The starting design is a 120-residue nanobody set against an RNA-binding S4 domain-containing protein from Aestuariivirga. Nothing here has been assayed: the structures and every effect on binding are computed predictions.

Target sequence: MDKWLVYARFVKHRSTATELVENGLVRLNSQRITKPAHALKPGDILTLNLPREVRVIRVLGEAEKRGPATQAQQLYEDLAPQPSHASAPENLGA

Starting binder: QVQLQESGGGLVQPGGSLRLSCAASGSISSFRELGWYRQDPGKGRELVALIRSDGSTRYAGSVKGRFTISRDNAKNTVYLEMSSLKPEDTAVYYCNAVLRISEYTFTGFWGQGTQVTVSS

Folding the sequences together gives this model.
């Protein structure tokens, strides 16, 4: 988990990721976890209680290194952004 | 609360086609995300396809152009149309649904899986 948070660019340094996890600021599938080496799988939902925001993400992939931001965005789907009330069209097909 | 039931798996020859269905039961007010994942023994789980609440989709590179995810909101059903199947598509396919419970709380539901085997 800790390496993944760096590779997905949620934190810059692995030590920051380790502290985040050990301080109980990460939930995995609604469960608080404190082991920085805890495994992640595609389909997992992470809640990250960061200093200035809460991020809720769907894990989509794995990485072996910290790549460019465009590659990091392939590792997850952001769930927290809420659709505005301006448009939530129903599917017209049945 | 939400139960998901997959169907449509089976044994098929390379180049063949299958359609997977995932029927949702229970009370669902809105889906944030619906998807298909697959897992081969000895390998990790991987995303196959997802469809978001606005109808936009995302596919794994390995299936793009061959698989199509769709949904029928009236039937609370998600489909995966698979064509040009290859032996490497052999896996257990799992349906997944994500519901928003509150502003920052989401819960996920998983089906039991359906086996797809691509072999001559």
């Amino acid at each position: 988990m800790d390496k993944w948070l760096v590779y997905a660019r949620f934190v810059k340094h692995r030590s920051t990721a380790t502290e985040l996890v050990e301080n109980g600021l990460v939930r995995l599938n609604s469960q608080r976890i404190t082991k920085p080496a805890h495994a992640l799988k595609p389909g997992d939902i992470l809640t990250l209680n960061l200093p200035r925001e809460v991020r809720v993400i769907r894990v989509l992939g794995e990485a072996e290194k910290r790549g460019p931001a465009t590659q990091a965005q392939q590792l997850y789907e952001d769930l927290a952004p809420q659709p505005s009330h301006a448009s939530a069209p129903e599917n017209l097909g049945a | 609360q939400v139960q998901l039931q997959e169907s449509g798996g089976g044994l098929v020859q390379p180049g063949g086609s299958l359609r997977l269905s995932c029927a949702a039961s229970g009370s669902i007010s809105s889906f944030r995300e619906l998807g298909w994942y697959r897992q081969d023994p000895g390998k990790g789980r991987e995303l196959v396809a997802l469809i978001r609440s606005d109808g936009s989709t995302r596919y794994a590179g390995s299936v793009k152009g061959r698989f199509t995810i769709s949904r029928d909101n009236a039937k609370n059903t998600v489909y995966l149309e698979m064509s040009s199947l290859k032996p490497e598509d052999t896996a257990v396919y799992y349906c997944n649904a994500v519901l928003r419970i509150s502003e920052y709380t989401f819960t996920g539901f998983w089906g039991q899986g359906t086996q797809v085997t691509v072999s001559s």

Numbering runs sequentially along each chain, not by an antibody scheme. The binder's CDR3 loop lays Val98, Tyr104 and Phe106 across a hydrophobic target patch that includes Ile45, Val54, Val56 and Leu79. Binder Glu33, Tyr37 and Asn96 gather around target Arg58. The binder has its own Arg58, in CDR2, which joins Arg52 in forming salt bridges to target Glu77.

If a design with Y104L and G108Q were built, would it beat the starting binder? Most likely, yes: predicted binding improves. Leu104 keeps the tyrosine's contacts with target Val54 and Val56 but gives up Ala80. Where Gly108 only grazed target Ile45, glutamine rests against it and hydrogen-bonds to Asn29, Arg58 and the Gly43 backbone. Filling that space plausibly helps, though the edits come as a pair. This becomes the working design.

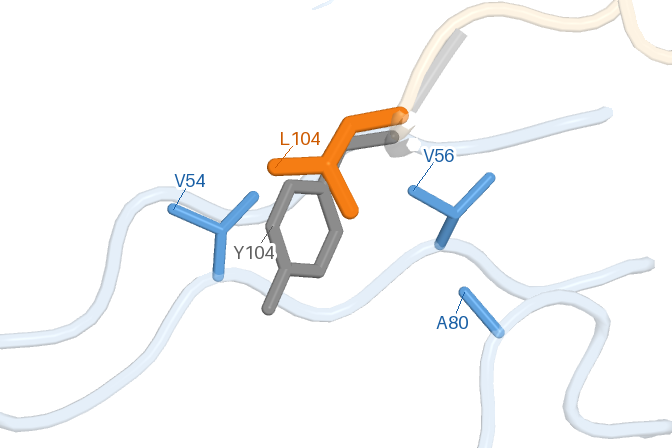
Y104L beside target Val54, Val56 and Ala80, with the old side chain gray, the new one orange and the target blue. Each close-up shows one of several predicted models, with close polar atoms joined by dashes; only those that persist from model to model count as bonds in the text.

Would R58N with N96R bind better or worse than the working design? Far worse, the prediction says. Binder Arg58 had engaged target Leu60, Glu77 and the backbone of Gln73, Gln74 and Tyr76, while Asn96 hydrogen-bonded to target Arg58. The variant finds no reliable placement. Shortening one side chain and setting a positive charge beside the target's arginine could both contribute.

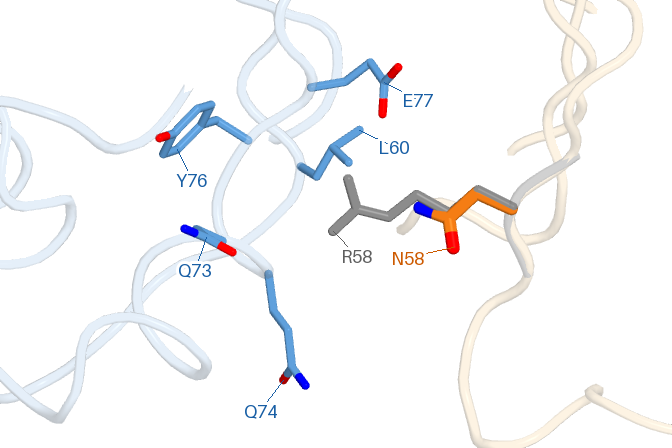
R58N overlaid on the earlier pose, with target Leu60, Gln73, Gln74, Tyr76 and Glu77.

What is the likely effect of L50I? No real change in predicted binding. This CDR2 side chain trades contact with target Glu77 for contact with Leu60, apparently an even exchange, and leucine stays.

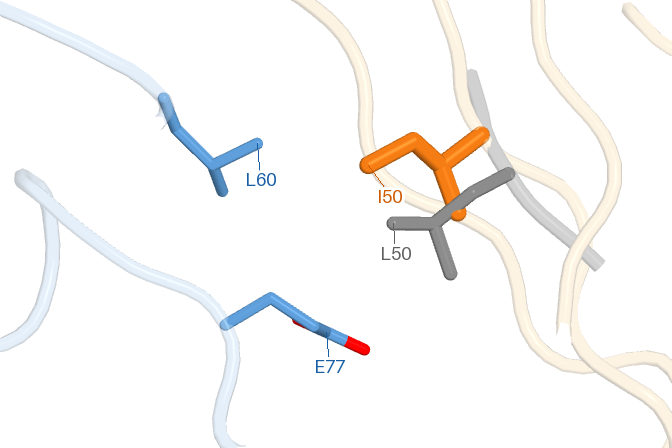
L50I with target Leu60 and Glu77.

Could F106W cost the binder some grip? Yes, the modelled grip loosens sharply. Tryptophan keeps phenylalanine's contacts with target Val56, Leu79 and Ala80, adding Ile45 and a backbone hydrogen bond to Ser30. Elsewhere, however, binder Arg45 loses target Lys41 and Pro42. The larger ring may shift how the whole binder sits.

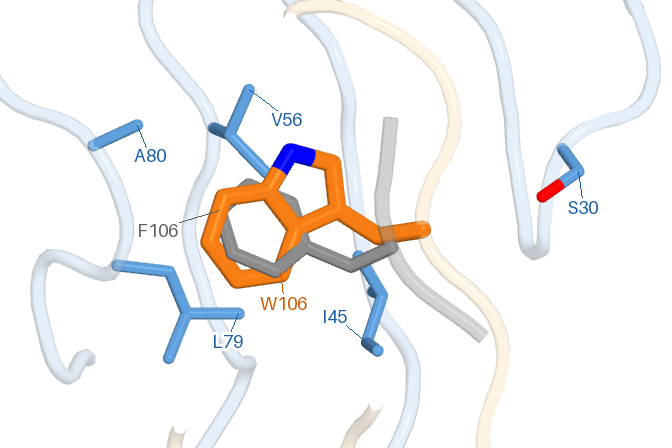
F106W among target Ser30, Ile45, Val56, Leu79 and Ala80.

Does R52P help, hurt or do neither? It is predicted to be neutral. Proline barely reaches target Glu77, and both CDR2 salt bridges to that residue disappear. Binder Arg32 forms one instead, which may compensate. The working design keeps Arg52.

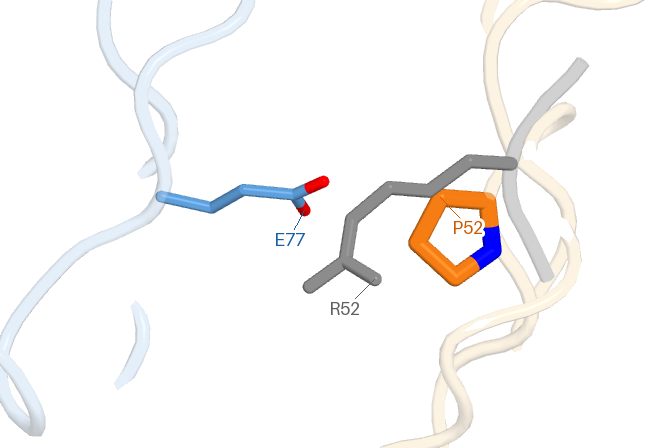
R52P next to target Glu77.

Would a design carrying N96Y and L104N outdo the working design? Probably not; it is expected to fall far short. Tyr96 presses against target Gly43 and Arg58, hydrogen-bonding to the glycine's backbone instead of the arginine, and binder Tyr37 also loses its bond to that arginine. Asn104 gains a backbone bond to target Thr47 but loses Val56. Either the disturbed polar network or the thinner hydrophobic cover could be responsible.

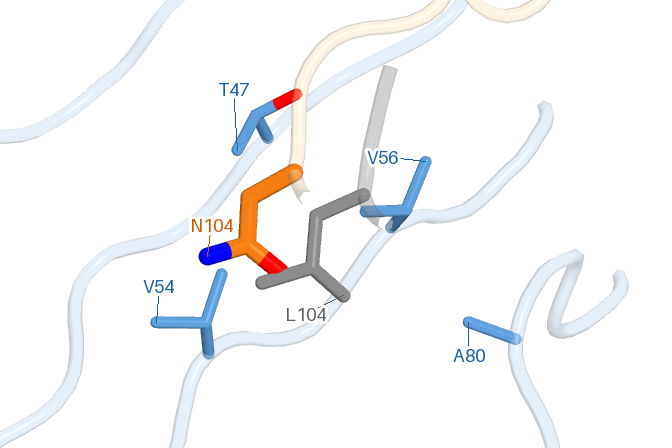
L104N with target Thr47, Val54, Val56 and Ala80.

Is binding better or worse with R58K and L104Y? Neither; it is computed to be about the same. Lysine still touches target Leu60 and hydrogen-bonds to Gln74, but lacks arginine's backbone bonds and salt bridge. Tyr104 keeps both target valines and adds Pro83, while binder Arg100 bonds to the target's Leu79 backbone. Gains may offset losses, and neither edit is kept.

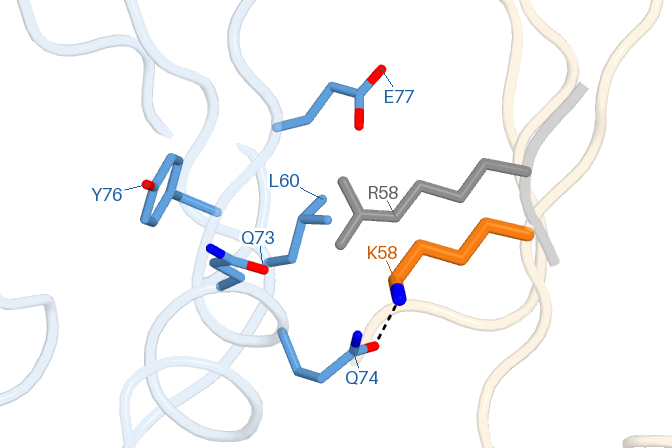
R58K beside target Leu60, Gln73, Gln74, Tyr76 and Glu77.

What should we expect from L50F? A gain in predicted binding. Leucine touched target Glu77 and isoleucine touched Leu60, but phenylalanine spans both, which probably explains its advantage. Binder Arg32 also gains a salt bridge to Glu77, and Tyr37 and Val98 settle against target Arg58. Phe50 joins the working design.

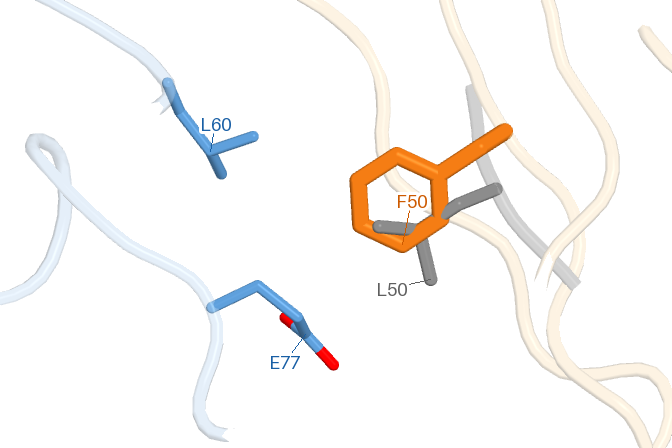
L50F with target Leu60 and Glu77.

Might S102G loosen the binder's hold? No, the modelled hold stays as before. Neither serine nor glycine makes lasting contact with the target from this CDR3 position, and serine remains.

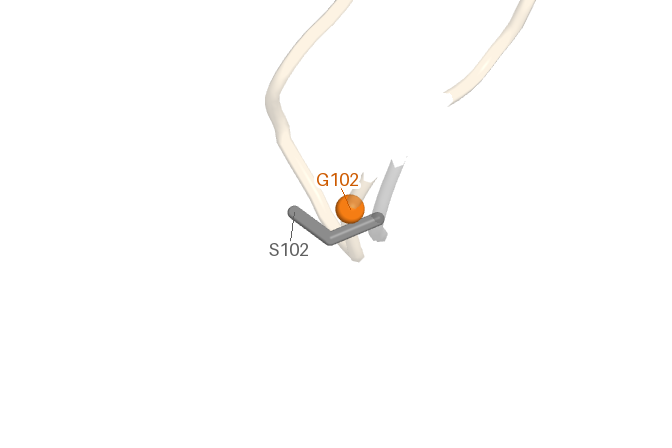
S102G, with no target residue near enough to draw.

Is I101L helpful, harmful or neutral? Neutral, by prediction. This neighbouring position also lacks steady target contact with either side chain, so the edit is left behind.

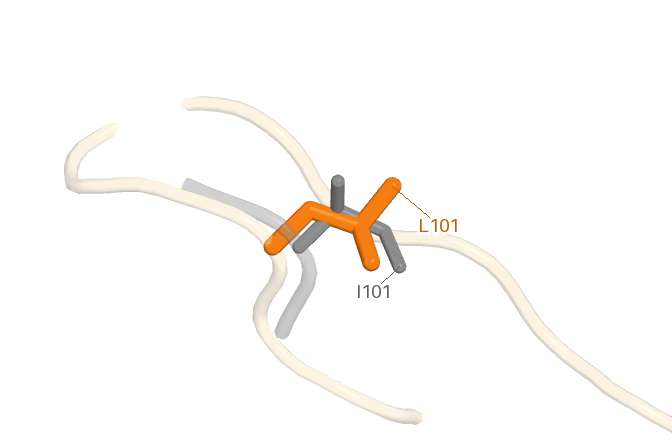
I101L, with no target residue within drawing range.

Suppose V98W and Q108M were made together: would they beat the working design? Probably not; predicted binding is far poorer. Val98 had rested against target Arg58, one of Gln108's hydrogen-bond partners. No dependable bound structure emerges, but tryptophan may crowd the site, and methionine cannot reproduce glutamine's hydrogen bonds.

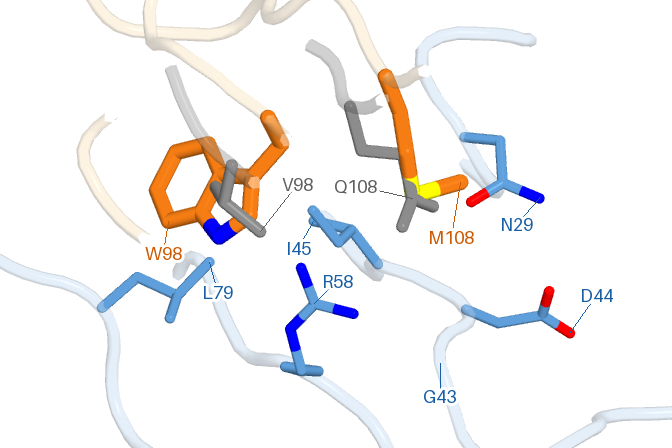
Q108M and V98W with target Asn29, Gly43, Asp44, Ile45, Arg58 and Leu79.

Does E33L make for a better or worse binder? Better; computed binding improves. In CDR1, Glu33 formed a salt bridge with target Arg58 but also sat near the negatively charged Glu77. Leucine lies against both and keeps the contact with Leu79. Binder Arg52 gains packing against Glu77, although Tyr37 and Val98 lose theirs against target Arg58. Relief from repulsion, together with a nonpolar fit, seems to outweigh the lost bridge. Leu33 is carried forward.

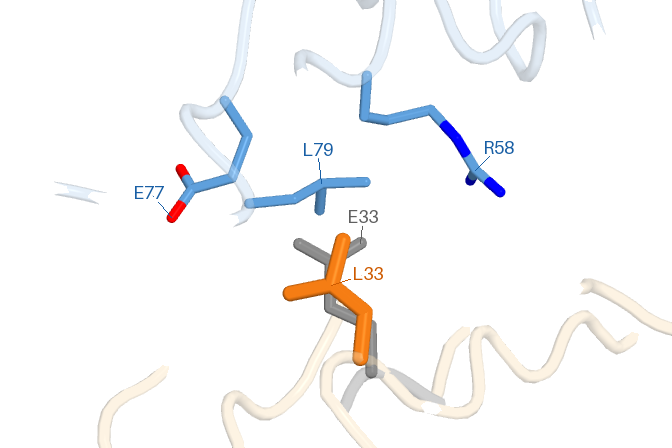
E33L among target Arg58, Glu77 and Leu79.

What are L33K and F50Y likely to do? Cause a large loss in predicted binding. Leu33 and Phe50 together covered target Arg58, Leu60, Glu77 and Leu79, whereas the variant cannot be placed with confidence. Lysine may be repelled by the target's arginine, and tyrosine's hydroxyl may be costly to bury.

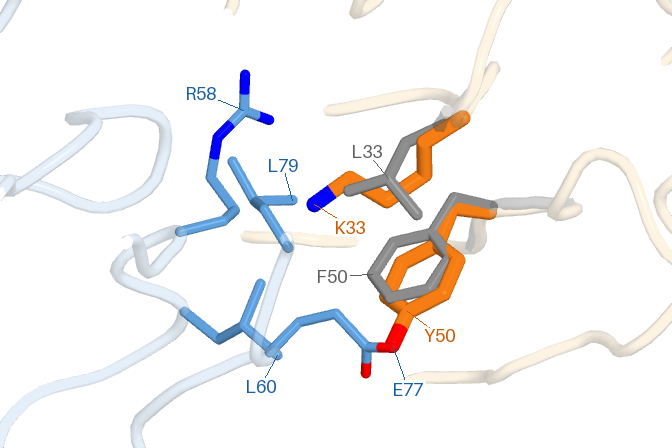
L33K and F50Y overlaid on the earlier pose, with target Arg58, Leu60, Glu77 and Leu79.

Could N96I weaken the grip? Yes, the predicted grip weakens greatly. Isoleucine's branched, nonpolar side chain cannot make asparagine's hydrogen bond to target Arg58, and no convincing complex results. Because this edit comes alone, it is the clearest sign that position 96 suits a small polar residue.

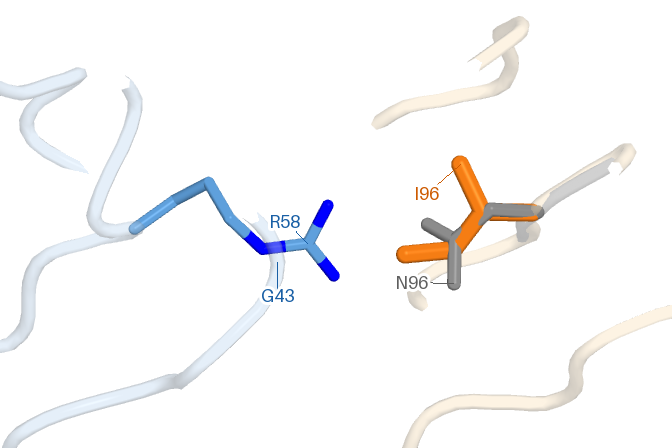
N96I overlaid on the earlier pose, with target Gly43 and Arg58.

Do F50L and Q108G help, hurt or leave things unchanged? They are predicted to hurt badly. Leu50 still touches target Leu60 and Glu77 here, so any advantage of phenylalanine must involve more than reach, perhaps fuller packing. Gly108 forfeits the hydrogen bonds to target Asn29, Gly43 and Arg58.

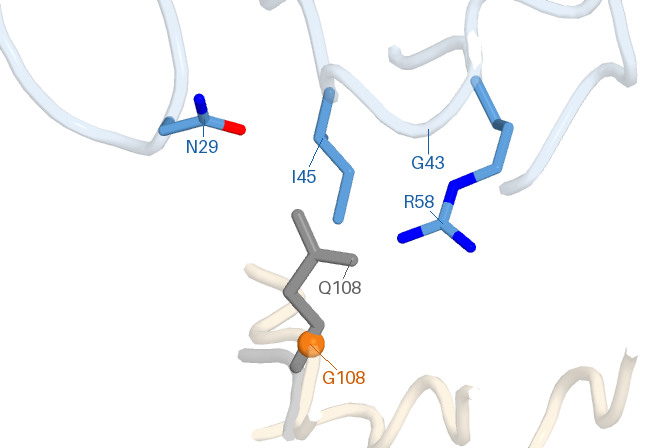
Q108G beside target Asn29, Gly43, Ile45 and Arg58.

Would pairing L104Y with Q108G beat the working design? Probably not; modelled binding falls short. Tyrosine covers target Val54 and Val56 as leucine does, while glycine again drops glutamine's hydrogen bonds and only brushes target Ile45. That points toward Gln108 as the more important residue, though it is never changed alone.

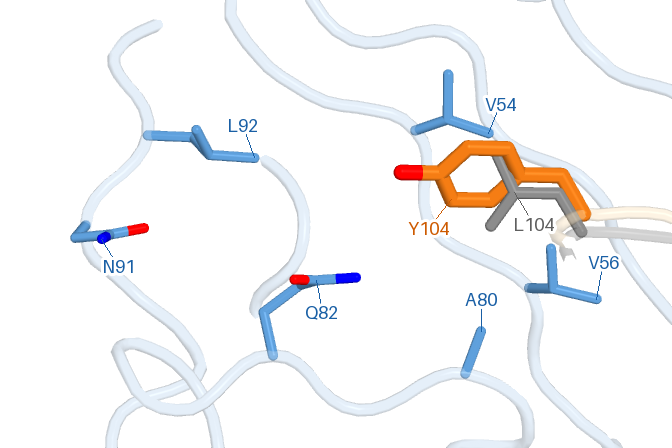
L104Y with nearby target residues, including Val54, Val56 and Ala80.

Would an R52F design bind better or worse? Much worse, according to the prediction. Arg52 had lain against target Glu77 and paired with its charge, and the variant has no trustworthy binding position. Proline was tolerated here in an earlier design, so charge loss alone is an incomplete explanation. The ring's bulk, or the since-changed residues 33 and 50, may matter.

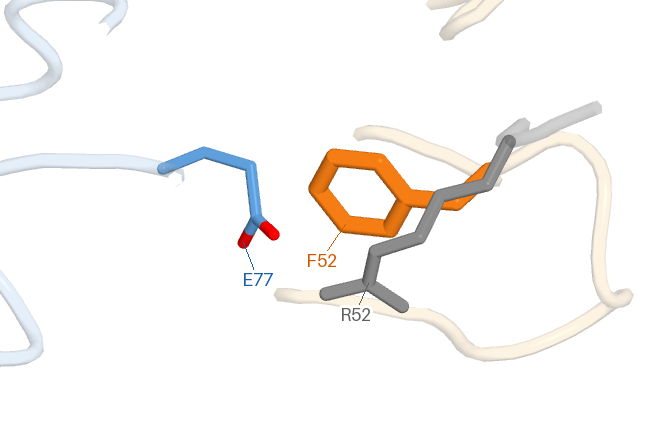
R52F next to target Glu77.

What is the likely result of L33F with R58T? A steep drop in expected binding. Phe33 keeps target Arg58 and Leu79 but loses Glu77, and binder Arg32 stops packing against Leu79. Thr58, presumably too short, holds none of arginine's contacts with target Leu60, Gln73, Tyr76 and Glu77. The two effects cannot be separated.

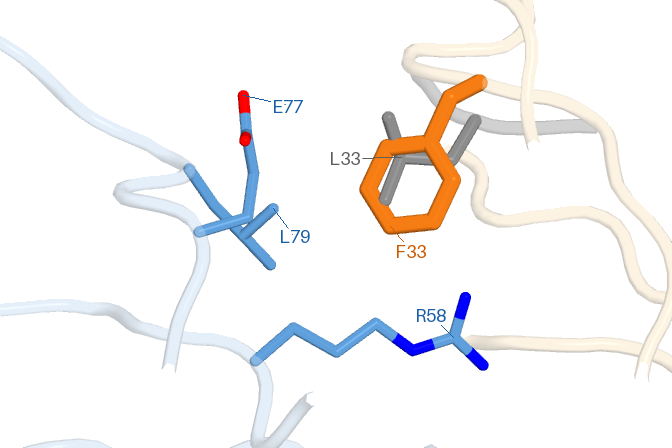
L33F among target Arg58, Glu77 and Leu79.

The best design overall carries E33L, L50F, Y104L and G108Q. It is predicted to bind far better than the start, with a confidently modelled interface.

Final binder: QVQLQESGGGLVQPGGSLRLSCAASGSISSFRLLGWYRQDPGKGRELVAFIRSDGSTRYAGSVKGRFTISRDNAKNTVYLEMSSLKPEDTAVYYCNAVLRISELTFTQFWGQGTQVTVSS

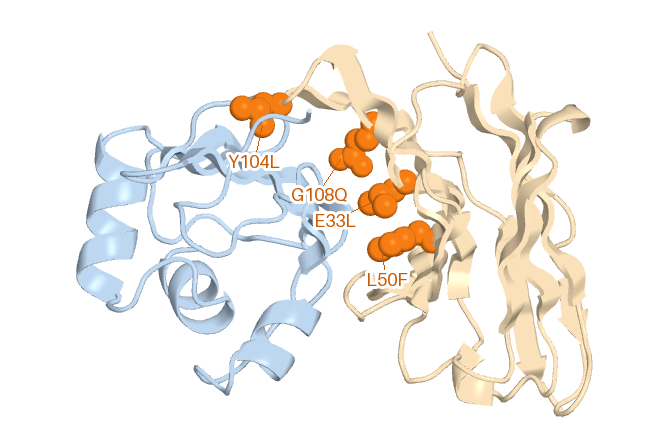
The final complex, with the target pale blue, the binder pale orange and the side chains that differ from the start as orange spheres.

The predictions favor a binder that meets target Arg58 with neutral hydrogen-bonding groups: Tyr37, a compact Asn96, and Gln108, which also reaches target Asn29 and Gly43. They favor nonpolar Leu33 and Phe50 against target Glu77 and its neighbours, with binder Arg52 and Arg58 supplying the opposite charge. Binder Leu104 and Phe106 cover the hydrophobic patch at target Val54, Val56 and Leu79, while positions 101 and 102 appear to contribute little directly.

They disfavor an acid at binder position 33, phenylalanine at 52, isoleucine at 96 and tryptophan at 106. Paired edits also caution, less firmly, against short side chains at 58, bulk at 96 or 98, and removing the amide at 108.